# Editing a minibinder against the Lentisphaerota WbuC cupin protein

The target is the cupin fold metalloprotein WbuC cupin domain-containing protein from Lentisphaerota.

Target sequence: MKIIDHEKLEELGALAVQAPRKRTHCNLHESLDAPIQRLCVTGEKETVFPPHRHRDKWELSVILKGRASVYIYHEDGSVKESFEMIPGGEALSAIEIPEGIWHNYVFRESGTTLLEVKKGPFTPIAPEDTAPFAGVKPA

Starting minibinder: MLKFKSKEKLEAFAEKYPEIRAYYRKEYNRTAAGSGESFEEYFERALILMAYINPEFADDEFFEEEQ

Predicted structure:
């Protein structure tokens, strides 16, 4: 049994602040071979997630703590849609991104935690499926 | 920017995840083999991008920030 409670979220926040890249993770899946990938990603306002796509995987993201923006892009790199994510229902609590859709997240608060669920097993991302786009904070 | 701490650390990472090297060999052949970029150059670039997107791979054992 794996539990993500308030204490765990606080722990992840403290780890992210201390980390050189200002992010940390907590794997819920047992290995990269798991049929469903499940992990928490915690970061800071300085956390950078380059725009990317998964050609053959949907991605479900649930915000557990803090605040994030999610951006959906056209193929030319322009922003198609954006959403705010906040736990508790006034903004999105969760988003499922279809396969092939260009997206990224921007963390808006210290200690923001997303729970990510994706089709497994793990596959790397090809460089052609990542891009720096105008309209987001780059690395 | 992220970089590997050394060539030895890159090799150790690649040995830890041989399936990742196999994946990128296949992608290199499909997308980049005619571009003048060697597989070694492609592989390192691809691993760095992978670590940016998948934080579970951006372990301080292997990576550091470029000055």
């Amino acid at each position: 049994m794996k539990i993500i409670d308030h204490e765990k979220l606080e722990e992840l926040g403290a780890l992210a602040v201390q980390a050189p890249r200002k992010r940390t993770h907590c794997n819920l899946h047992e290995s990269l071979d798991a049929p469903i990938q499940r992990l928490c990603v915690t970061g800071e306002k300085e956390t950078v997630f380059p725009p990317h796509r998964h050609r053959d995987k949907w991605e479900l993201s649930v915000i557990l703590k803090g605040r994030a923006s999610v951006y959906i892009y056209h193929e030319d790199g322009s922003v198609k849609e954006s959403f705010e994510m906040i736990p508790g229902g006034e903004a999105l609590s969760a988003i499922e991104i279809p396969e092939g859709i260009w997206h990224n997240y921007v963390f808006r608060e210290s200690g923001t935690t997303l729970l990510e669920v994706k089709k497994g097993p793990f596959t790397p991302i090809a460089p052609e499926d990542t891009a720096p786009f105008a309209g987001v904070k780059p690395a | 920017m992220l970089k590997f701490k050394s060539k030895e650390k890159l090799e150790a990472f690649a040995e830890k995840y041989p399936e990742i090297r196999a994946y990128y060999r296949k992608e290199y052949n499909r997308t980049a083999a005619g571009s003048g970029e060697s597989f070694e150059e492609y592989f390192e670039r691809a691993l760095i991008l992978m670590a940016y997107i998948n934080p579970e791979f951006a372990d301080d054992e292997f990576f550091e920030e470029e000055q």

Every structure and binding outcome described here is a computational prediction, not a measurement.

## Design 1: P55D

The P55D variant brings no predicted gain or loss, so the starting design remains the incumbent. In a binder loop, Pro55 rests against target Arg23 and Val41. Asp55 instead forms a salt bridge with target Arg21 and a hydrogen bond to His25. Other contacts disappear, including binder Ile53 against target His52, which may offset the new polar bonds.

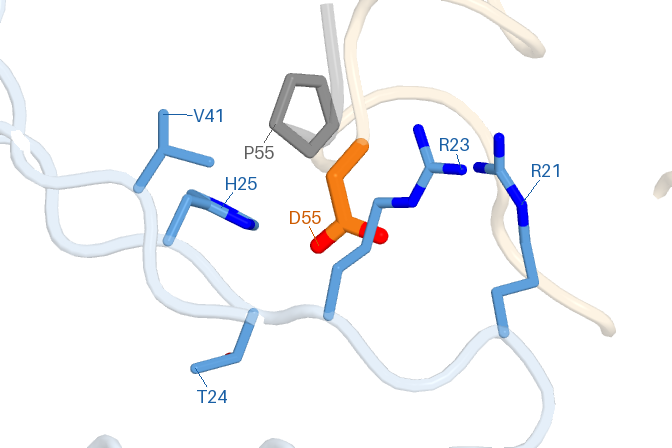
P55D, with the old side chain gray, the new one orange, and target Arg21, Arg23, His25 and Val41 blue. Only one of the repeated predictions is pictured each time, with dashes for its possible hydrogen bonds; a bond that most other predictions lack is treated as absent in the text.

## Design 2: Y42K and R45Y

Applied to the incumbent, Y42K and R45Y are predicted to disfavor binding and are dropped. In binder helix 3, Tyr42 lies against target Pro127, which binder Arg45 only grazes. The variant cannot be placed reliably, so its contacts are unknown. Aromatic rings stack well on proline, making the loss of Tyr42 a plausible but unisolated cause.

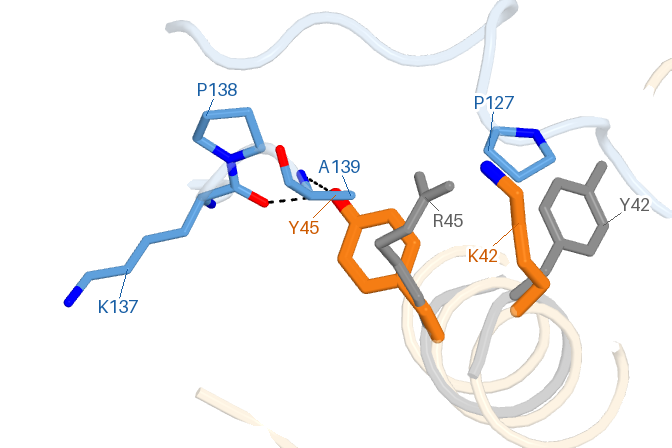
Y42K and R45Y, with target Pro127, Lys137, Pro138 and Ala139.

## Design 3: M50L

The binder bearing M50L is expected to engage the target about as tightly as the incumbent, which stays. Both side chains reach from helix 3 to target Phe122 and Pro124. This nonpolar patch appears to accept branched leucine as readily as flexible methionine.

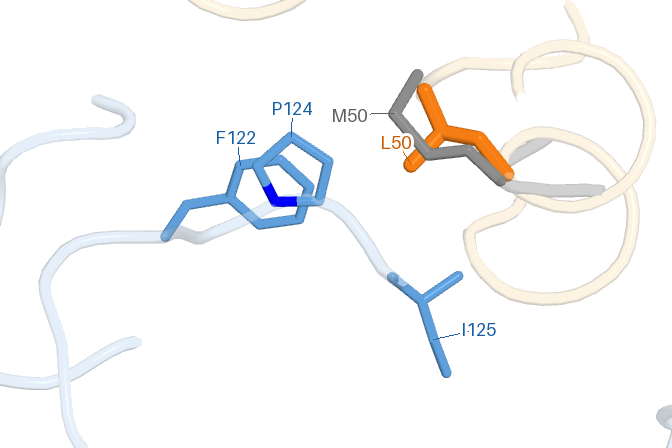
M50L, with target Phe122, Pro124 and Ile125.

## Design 4: Y24R and A51M

With Y24R and A51M in place, the binder is predicted to underperform the incumbent, and neither is kept. Binder Tyr24, in helix 2, covers target Pro124 and Ile125 and hydrogen-bonds to the Ile125 backbone. Binder Ala51, in helix 3, just brushes target Arg21. No trustworthy complex emerges for the variant. Arginine probably suits the nonpolar surface poorly, though the larger methionine could also interfere.

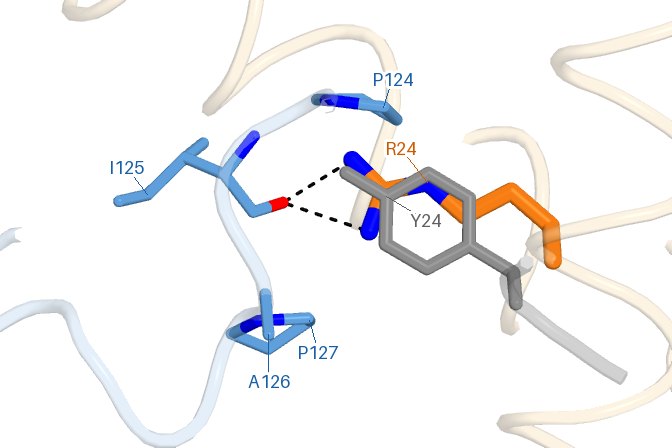
Y24R, with the target stretch from Pro124 to Pro127.

## Design 5: Y24L and E27M

The Y24L and E27M variant is a drop, with weaker predicted binding. In helix 2, binder Leu24 still meets target Pro124 but loses Ile125, and it has no hydroxyl for the backbone hydrogen bond. Binder Met27 stays against target Ala126 but gives up the glutamate's salt bridge to target Arg55. Either lost polar bond could contribute.

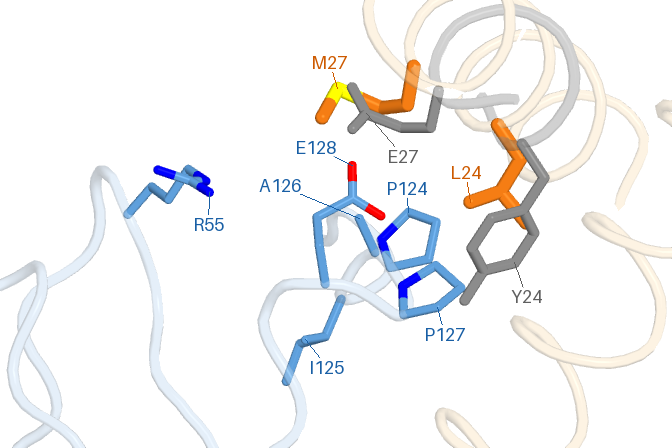
Y24L and E27M, with target Arg55, Pro124, Ile125 and Ala126.

## Design 6: Y17E and R30E

Applied to the incumbent, Y17E and R30E are computed to be roughly binding-neutral and are not adopted. Binder loop residue Tyr17 leans on target Leu32, which Glu17 hardly reaches. In helix 2, binder Arg30 pairs with target Glu128 but sits near the like charge of target Arg55, while Glu30 makes no lasting contact. Removing an attraction and a repulsion together may even out.

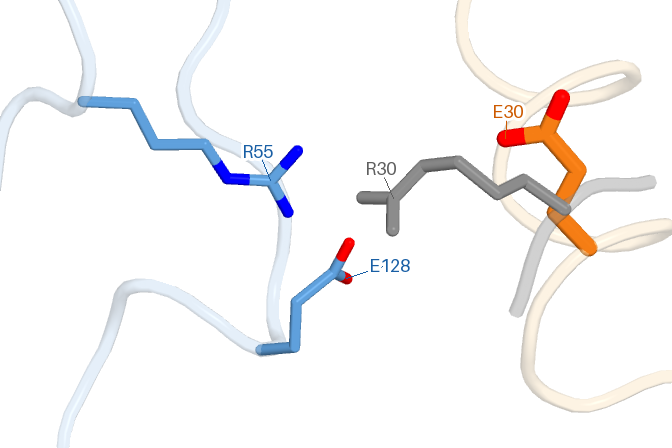
R30E, with target Arg55 and Glu128.

## Design 7: Y23W

The binder bearing Y23W is predicted to engage the target more tightly and becomes the incumbent. In helix 2, binder Tyr23 touches target Pro124 and hydrogen-bonds to its backbone. Trp23 gives up that bond but spreads across Pro124, Ile125 and Ala126. The indole's broader cover of this target loop apparently outweighs both the hydrogen bond and a lost salt bridge between binder Glu27 and target Arg55.

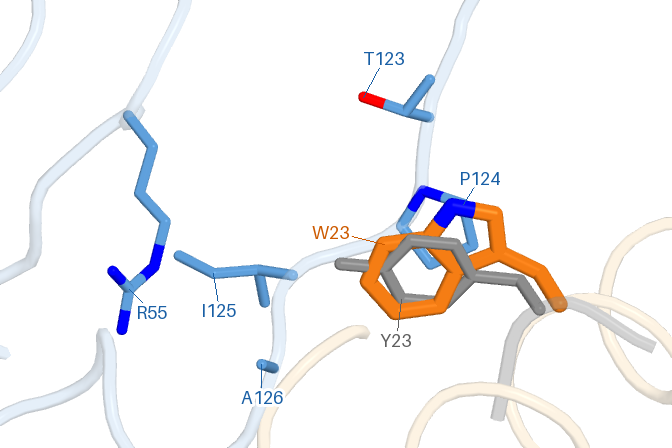
Y23W, with target Arg55, Pro124, Ile125 and Ala126.

## Design 8: R30F, T31A, E56F and E65D

With R30F, T31A, E56F and E65D in place, the modelled binder underperforms the incumbent and is set aside. Binder Phe30 loses the arginine's salt bridge to target Glu128. In the binder loop, Phe56 keeps target His25 and adds Asn27, but binder Asn54 leaves target Phe122. The edits at positions 31 and 65 preserve their contacts. New salt bridges appear elsewhere, so the contacts offer no clear explanation.

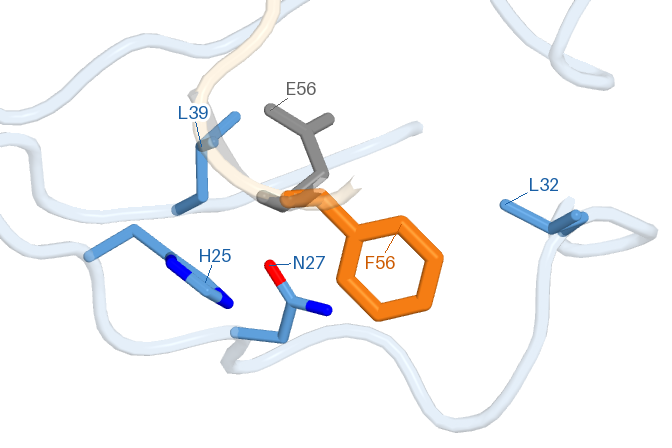
E56F, with target His25, Asn27, Leu32 and Leu39.

## Design 9: K16R and Y24M

The K16R and Y24M variant is predicted to bind worse and is dropped. Binder position 16, in helix 1, has no persistent target contact with either side chain. Binder Met24 only skims target Pro124 and Ile125 and loses the tyrosine's hydrogen bond. Y24M is therefore the likelier cause, as a flexible chain replaces neither the flat ring nor its hydroxyl.

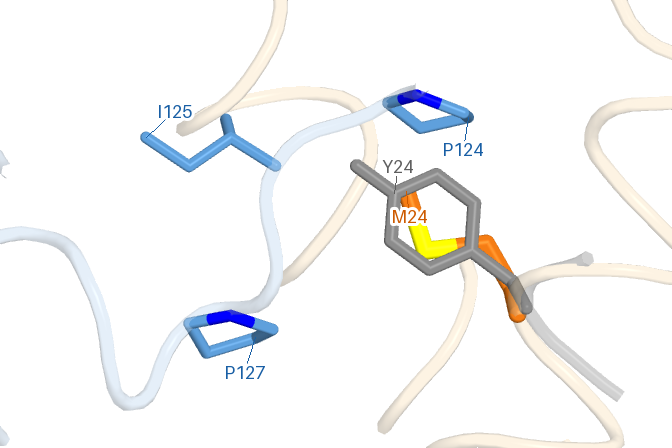
Y24M, with target Pro124, Ile125 and Pro127.

## Design 10: Y24M, A33G, L49N and I53Y

Applied to the incumbent, Y24M, A33G, L49N and I53Y strongly disfavor predicted binding and are discarded. In helix 3, binder Leu49 normally meets target Pro127, and binder Ile53 fits against target Pro50, His52 and Ile125. Binder loop residue Ala33 has no regular target partner. The variant's placement is uncertain, but losing Tyr24, making position 49 polar and enlarging position 53 could each disturb the nonpolar interface.

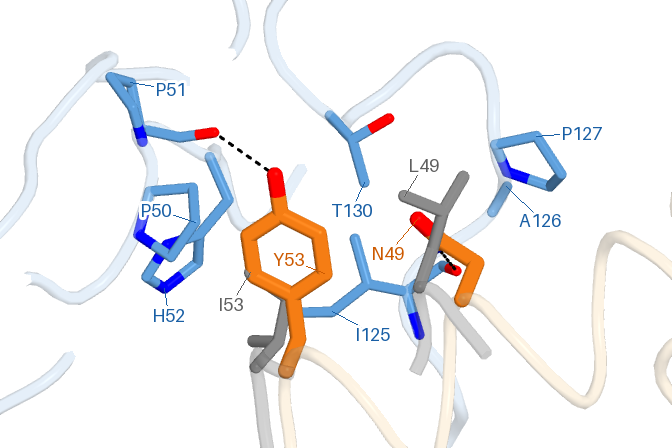
I53Y and L49N, with target Pro50, His52, Ile125 and Pro127.

## Design 11: A51L and F57S

The binder bearing A51L and F57S is expected to engage the target far less tightly, so the incumbent stays. Binder Leu51 keeps the alanine's backbone hydrogen bond to target Arg23 and adds one to Arg21. Binder loop residue Phe57 spans target Leu32 and Phe122, whereas Ser57 reaches only Phe122. Binder Tyr17 also leaves target Leu32. Uncovering that leucine probably costs more than the new bonds return, although A51L may share the blame.

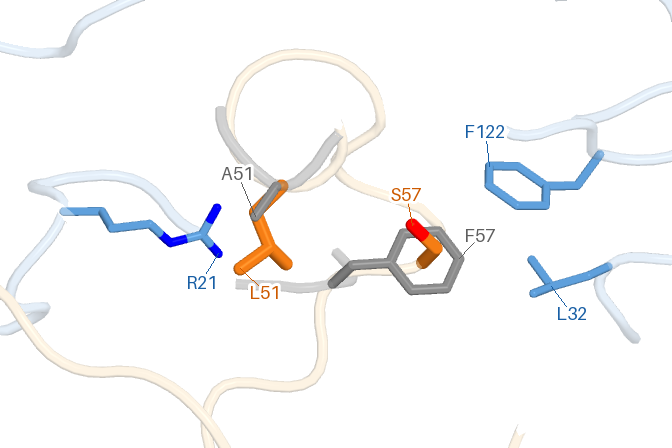
A51L and F57S, with target Arg21, Leu32 and Phe122.

## Design 12: Y52L and N54F

With Y52L and N54F in place, the binder is predicted to outperform the incumbent, and both edits join Y23W. In helix 3, binder Leu52 retains target Pro50 but loses Val48 and a backbone hydrogen bond to Arg23. In the following loop, binder Asn54 touches only target Phe122, while Phe54 also reaches target His54 and Ile125. A ring settling among aromatic and aliphatic neighbors plausibly explains the gain, though the edits arrive together.

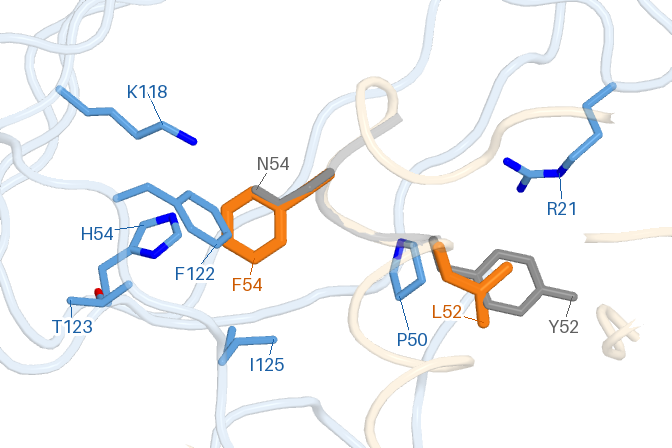
Y52L and N54F, with target Pro50, His54, Phe122 and Ile125.

## Design 13: E19D and F57Y

The E19D and F57Y variant is a drop, computed to bind worse than the incumbent. In helix 2, binder Asp19 loses the glutamate's marginal contact with target Leu32. Binder Tyr57 meets target Leu32 and Phe122 just as phenylalanine does. The contacts do not explain the decline, though a hydroxyl in nonpolar surroundings could carry a cost for shedding water.

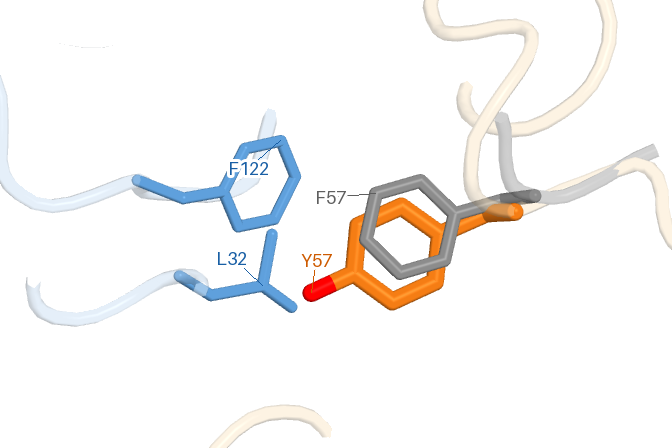
F57Y, with target Leu32 and Phe122.

## Design 14: L10F, P55D, D60P and E66A

Applied to the incumbent, L10F, P55D, D60P and E66A are predicted to favor binding, and all are carried forward. Binder Asp55 trades proline's nonpolar contacts for salt bridges to target Arg21 and Arg23 and a hydrogen bond to His25, a natural match for this basic patch. Binder Pro60 loses the aspartate's contact with target Pro20, while binder positions 10 (helix 1) and 66 (strand 2) make no stable contact before or after.

P55D alone is neutral in Design 1, so the gain may depend on its companion edits or on the changes since adopted nearby.

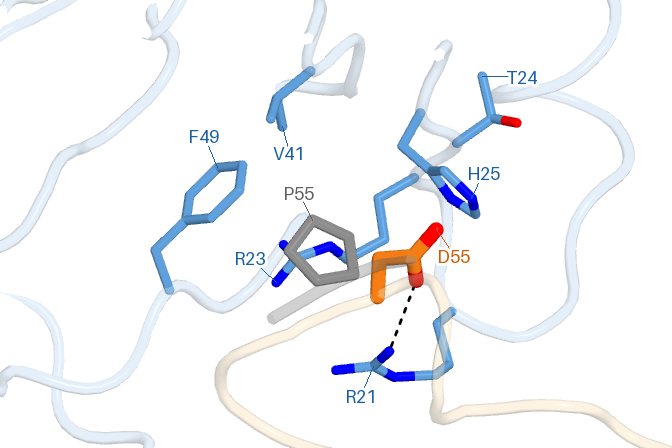
P55D, with target Arg21, Arg23, His25 and Val41.

## Design 15: F54V

The binder bearing F54V is modelled to engage the target less tightly than the incumbent, so Phe54 stays. That binder ring touches target His54, Phe122, Pro124 and Ile125, while valine reaches only Phe122. Binder Asp55 also loses its hydrogen bond to target His25. This isolated edit suggests that the position needs size and reach as well as nonpolar character.

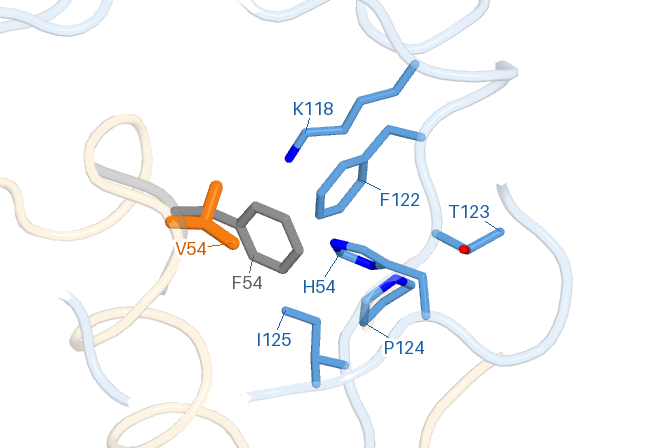
F54V, with target His54, Phe122, Pro124 and Ile125.

## Design 16: R30K, Y42M, M50Q and D55K

With R30K, Y42M, M50Q and D55K in place, the binder falls far below the incumbent in predicted binding and is rejected. Without a dependable structure, only the old contacts offer clues. D55K puts a positive charge where aspartate pairs with target Arg21 and Arg23. M50Q brings a polar amide toward target Pro124, and Y42M removes the ring from target Pro127. R30K conserves charge and seems the mildest change.

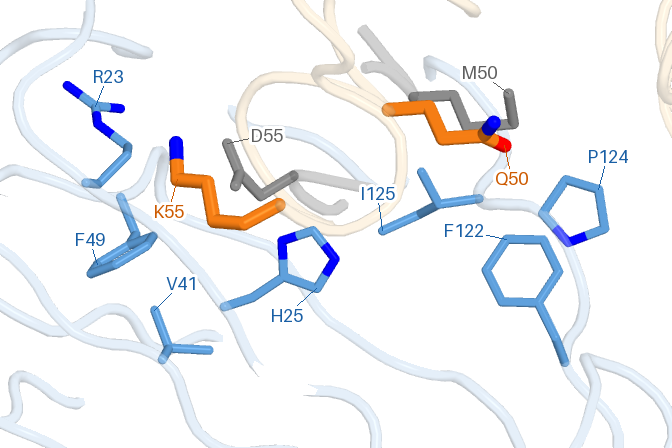
D55K and M50Q, with target Arg23, His25, Phe122 and Pro124.

## Design 17: L2V

The L2V variant is expected to bind worse and is dropped. In binder strand 1, both Leu2 and Val2 touch target Arg21. However, binder Asp55 loses its salt bridge to that arginine and its hydrogen bond to target His25, which binder Glu56 also leaves. The longer leucine may help hold the arginine where this polar network can form.

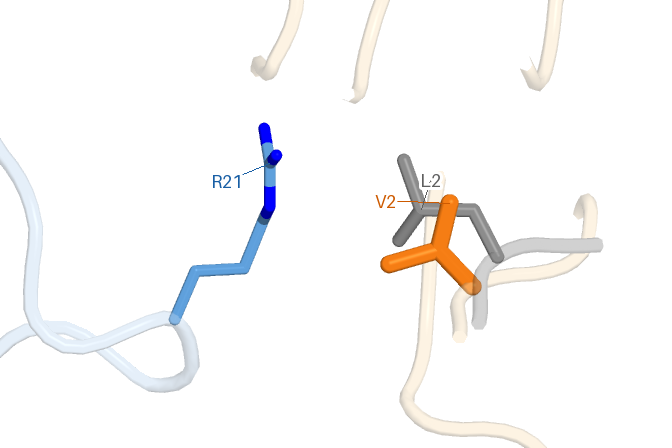
L2V, with target Arg21.

## Design 18: L2Q, D55S, F57T and A58S

Applied to the incumbent, L2Q, D55S, F57T and A58S are predicted to disfavor binding heavily, and none is kept. Binder Gln2 and Ser58 replace nonpolar contact with hydrogen bonds to target Arg21. Binder Ser55 stays by target His25 but lacks the salt bridges, and binder Thr57 retains target Phe122 but loses Leu32. The new hydrogen bonds, which compete with water, seem a poor exchange for charge pairing and nonpolar cover.

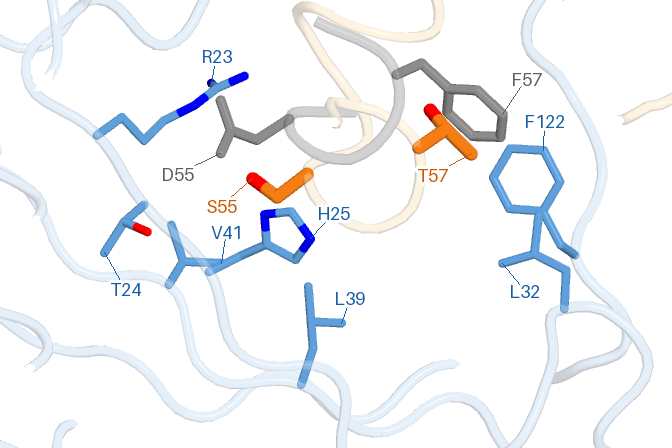
D55S and F57T, with target Arg23, His25, Leu32 and Phe122.

## The final design

Design 14 is the overall best. It carries L10F, Y23W, Y52L, N54F, P55D, D60P and E66A, has a confidently modelled interface, and is predicted to bind far better than the start.

Final sequence: MLKFKSKEKFEAFAEKYPEIRAWYRKEYNRTAAGSGESFEEYFERALILMALIFDEFADPEFFEEAQ

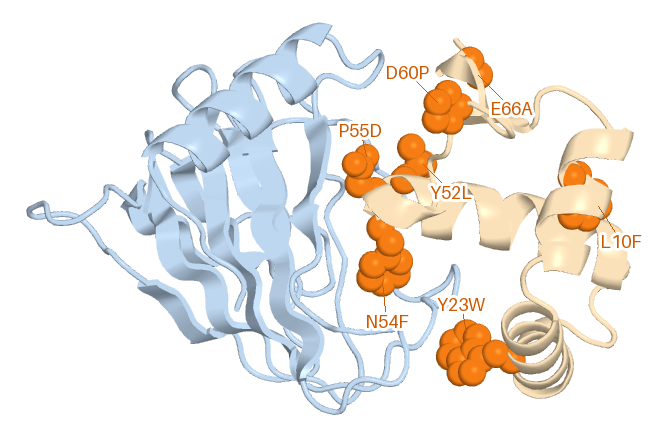
The final complex, with the target pale blue, the binder pale orange and side chains that differ from the start as orange spheres.

## What this target wants from a binder

The predictions favor broad aromatic cover of the target loop from Phe122 to Pro127. Binder Trp23 and Phe54 supply large rings, and Tyr24 adds a hydroxyl that bonds to the target backbone. Binder Tyr42, Leu49 and Ile53 extend this surface, with methionine or leucine at position 50, while binder Phe57 links target Leu32 and Phe122.

At target Arg21, Arg23 and His25, the favored arrangement is an acidic binder Asp55 supported by Leu2, although the aspartate alone brings no predicted gain to the starting design. Binder positions 17 and 30 appear more tolerant.

The predictions most directly disfavor shrinking binder position 2 or 54 to valine. Combined edits also argue against replacing binder Tyr24 or Phe57, making positions 49 and 50 polar, or removing or reversing the charge at position 55.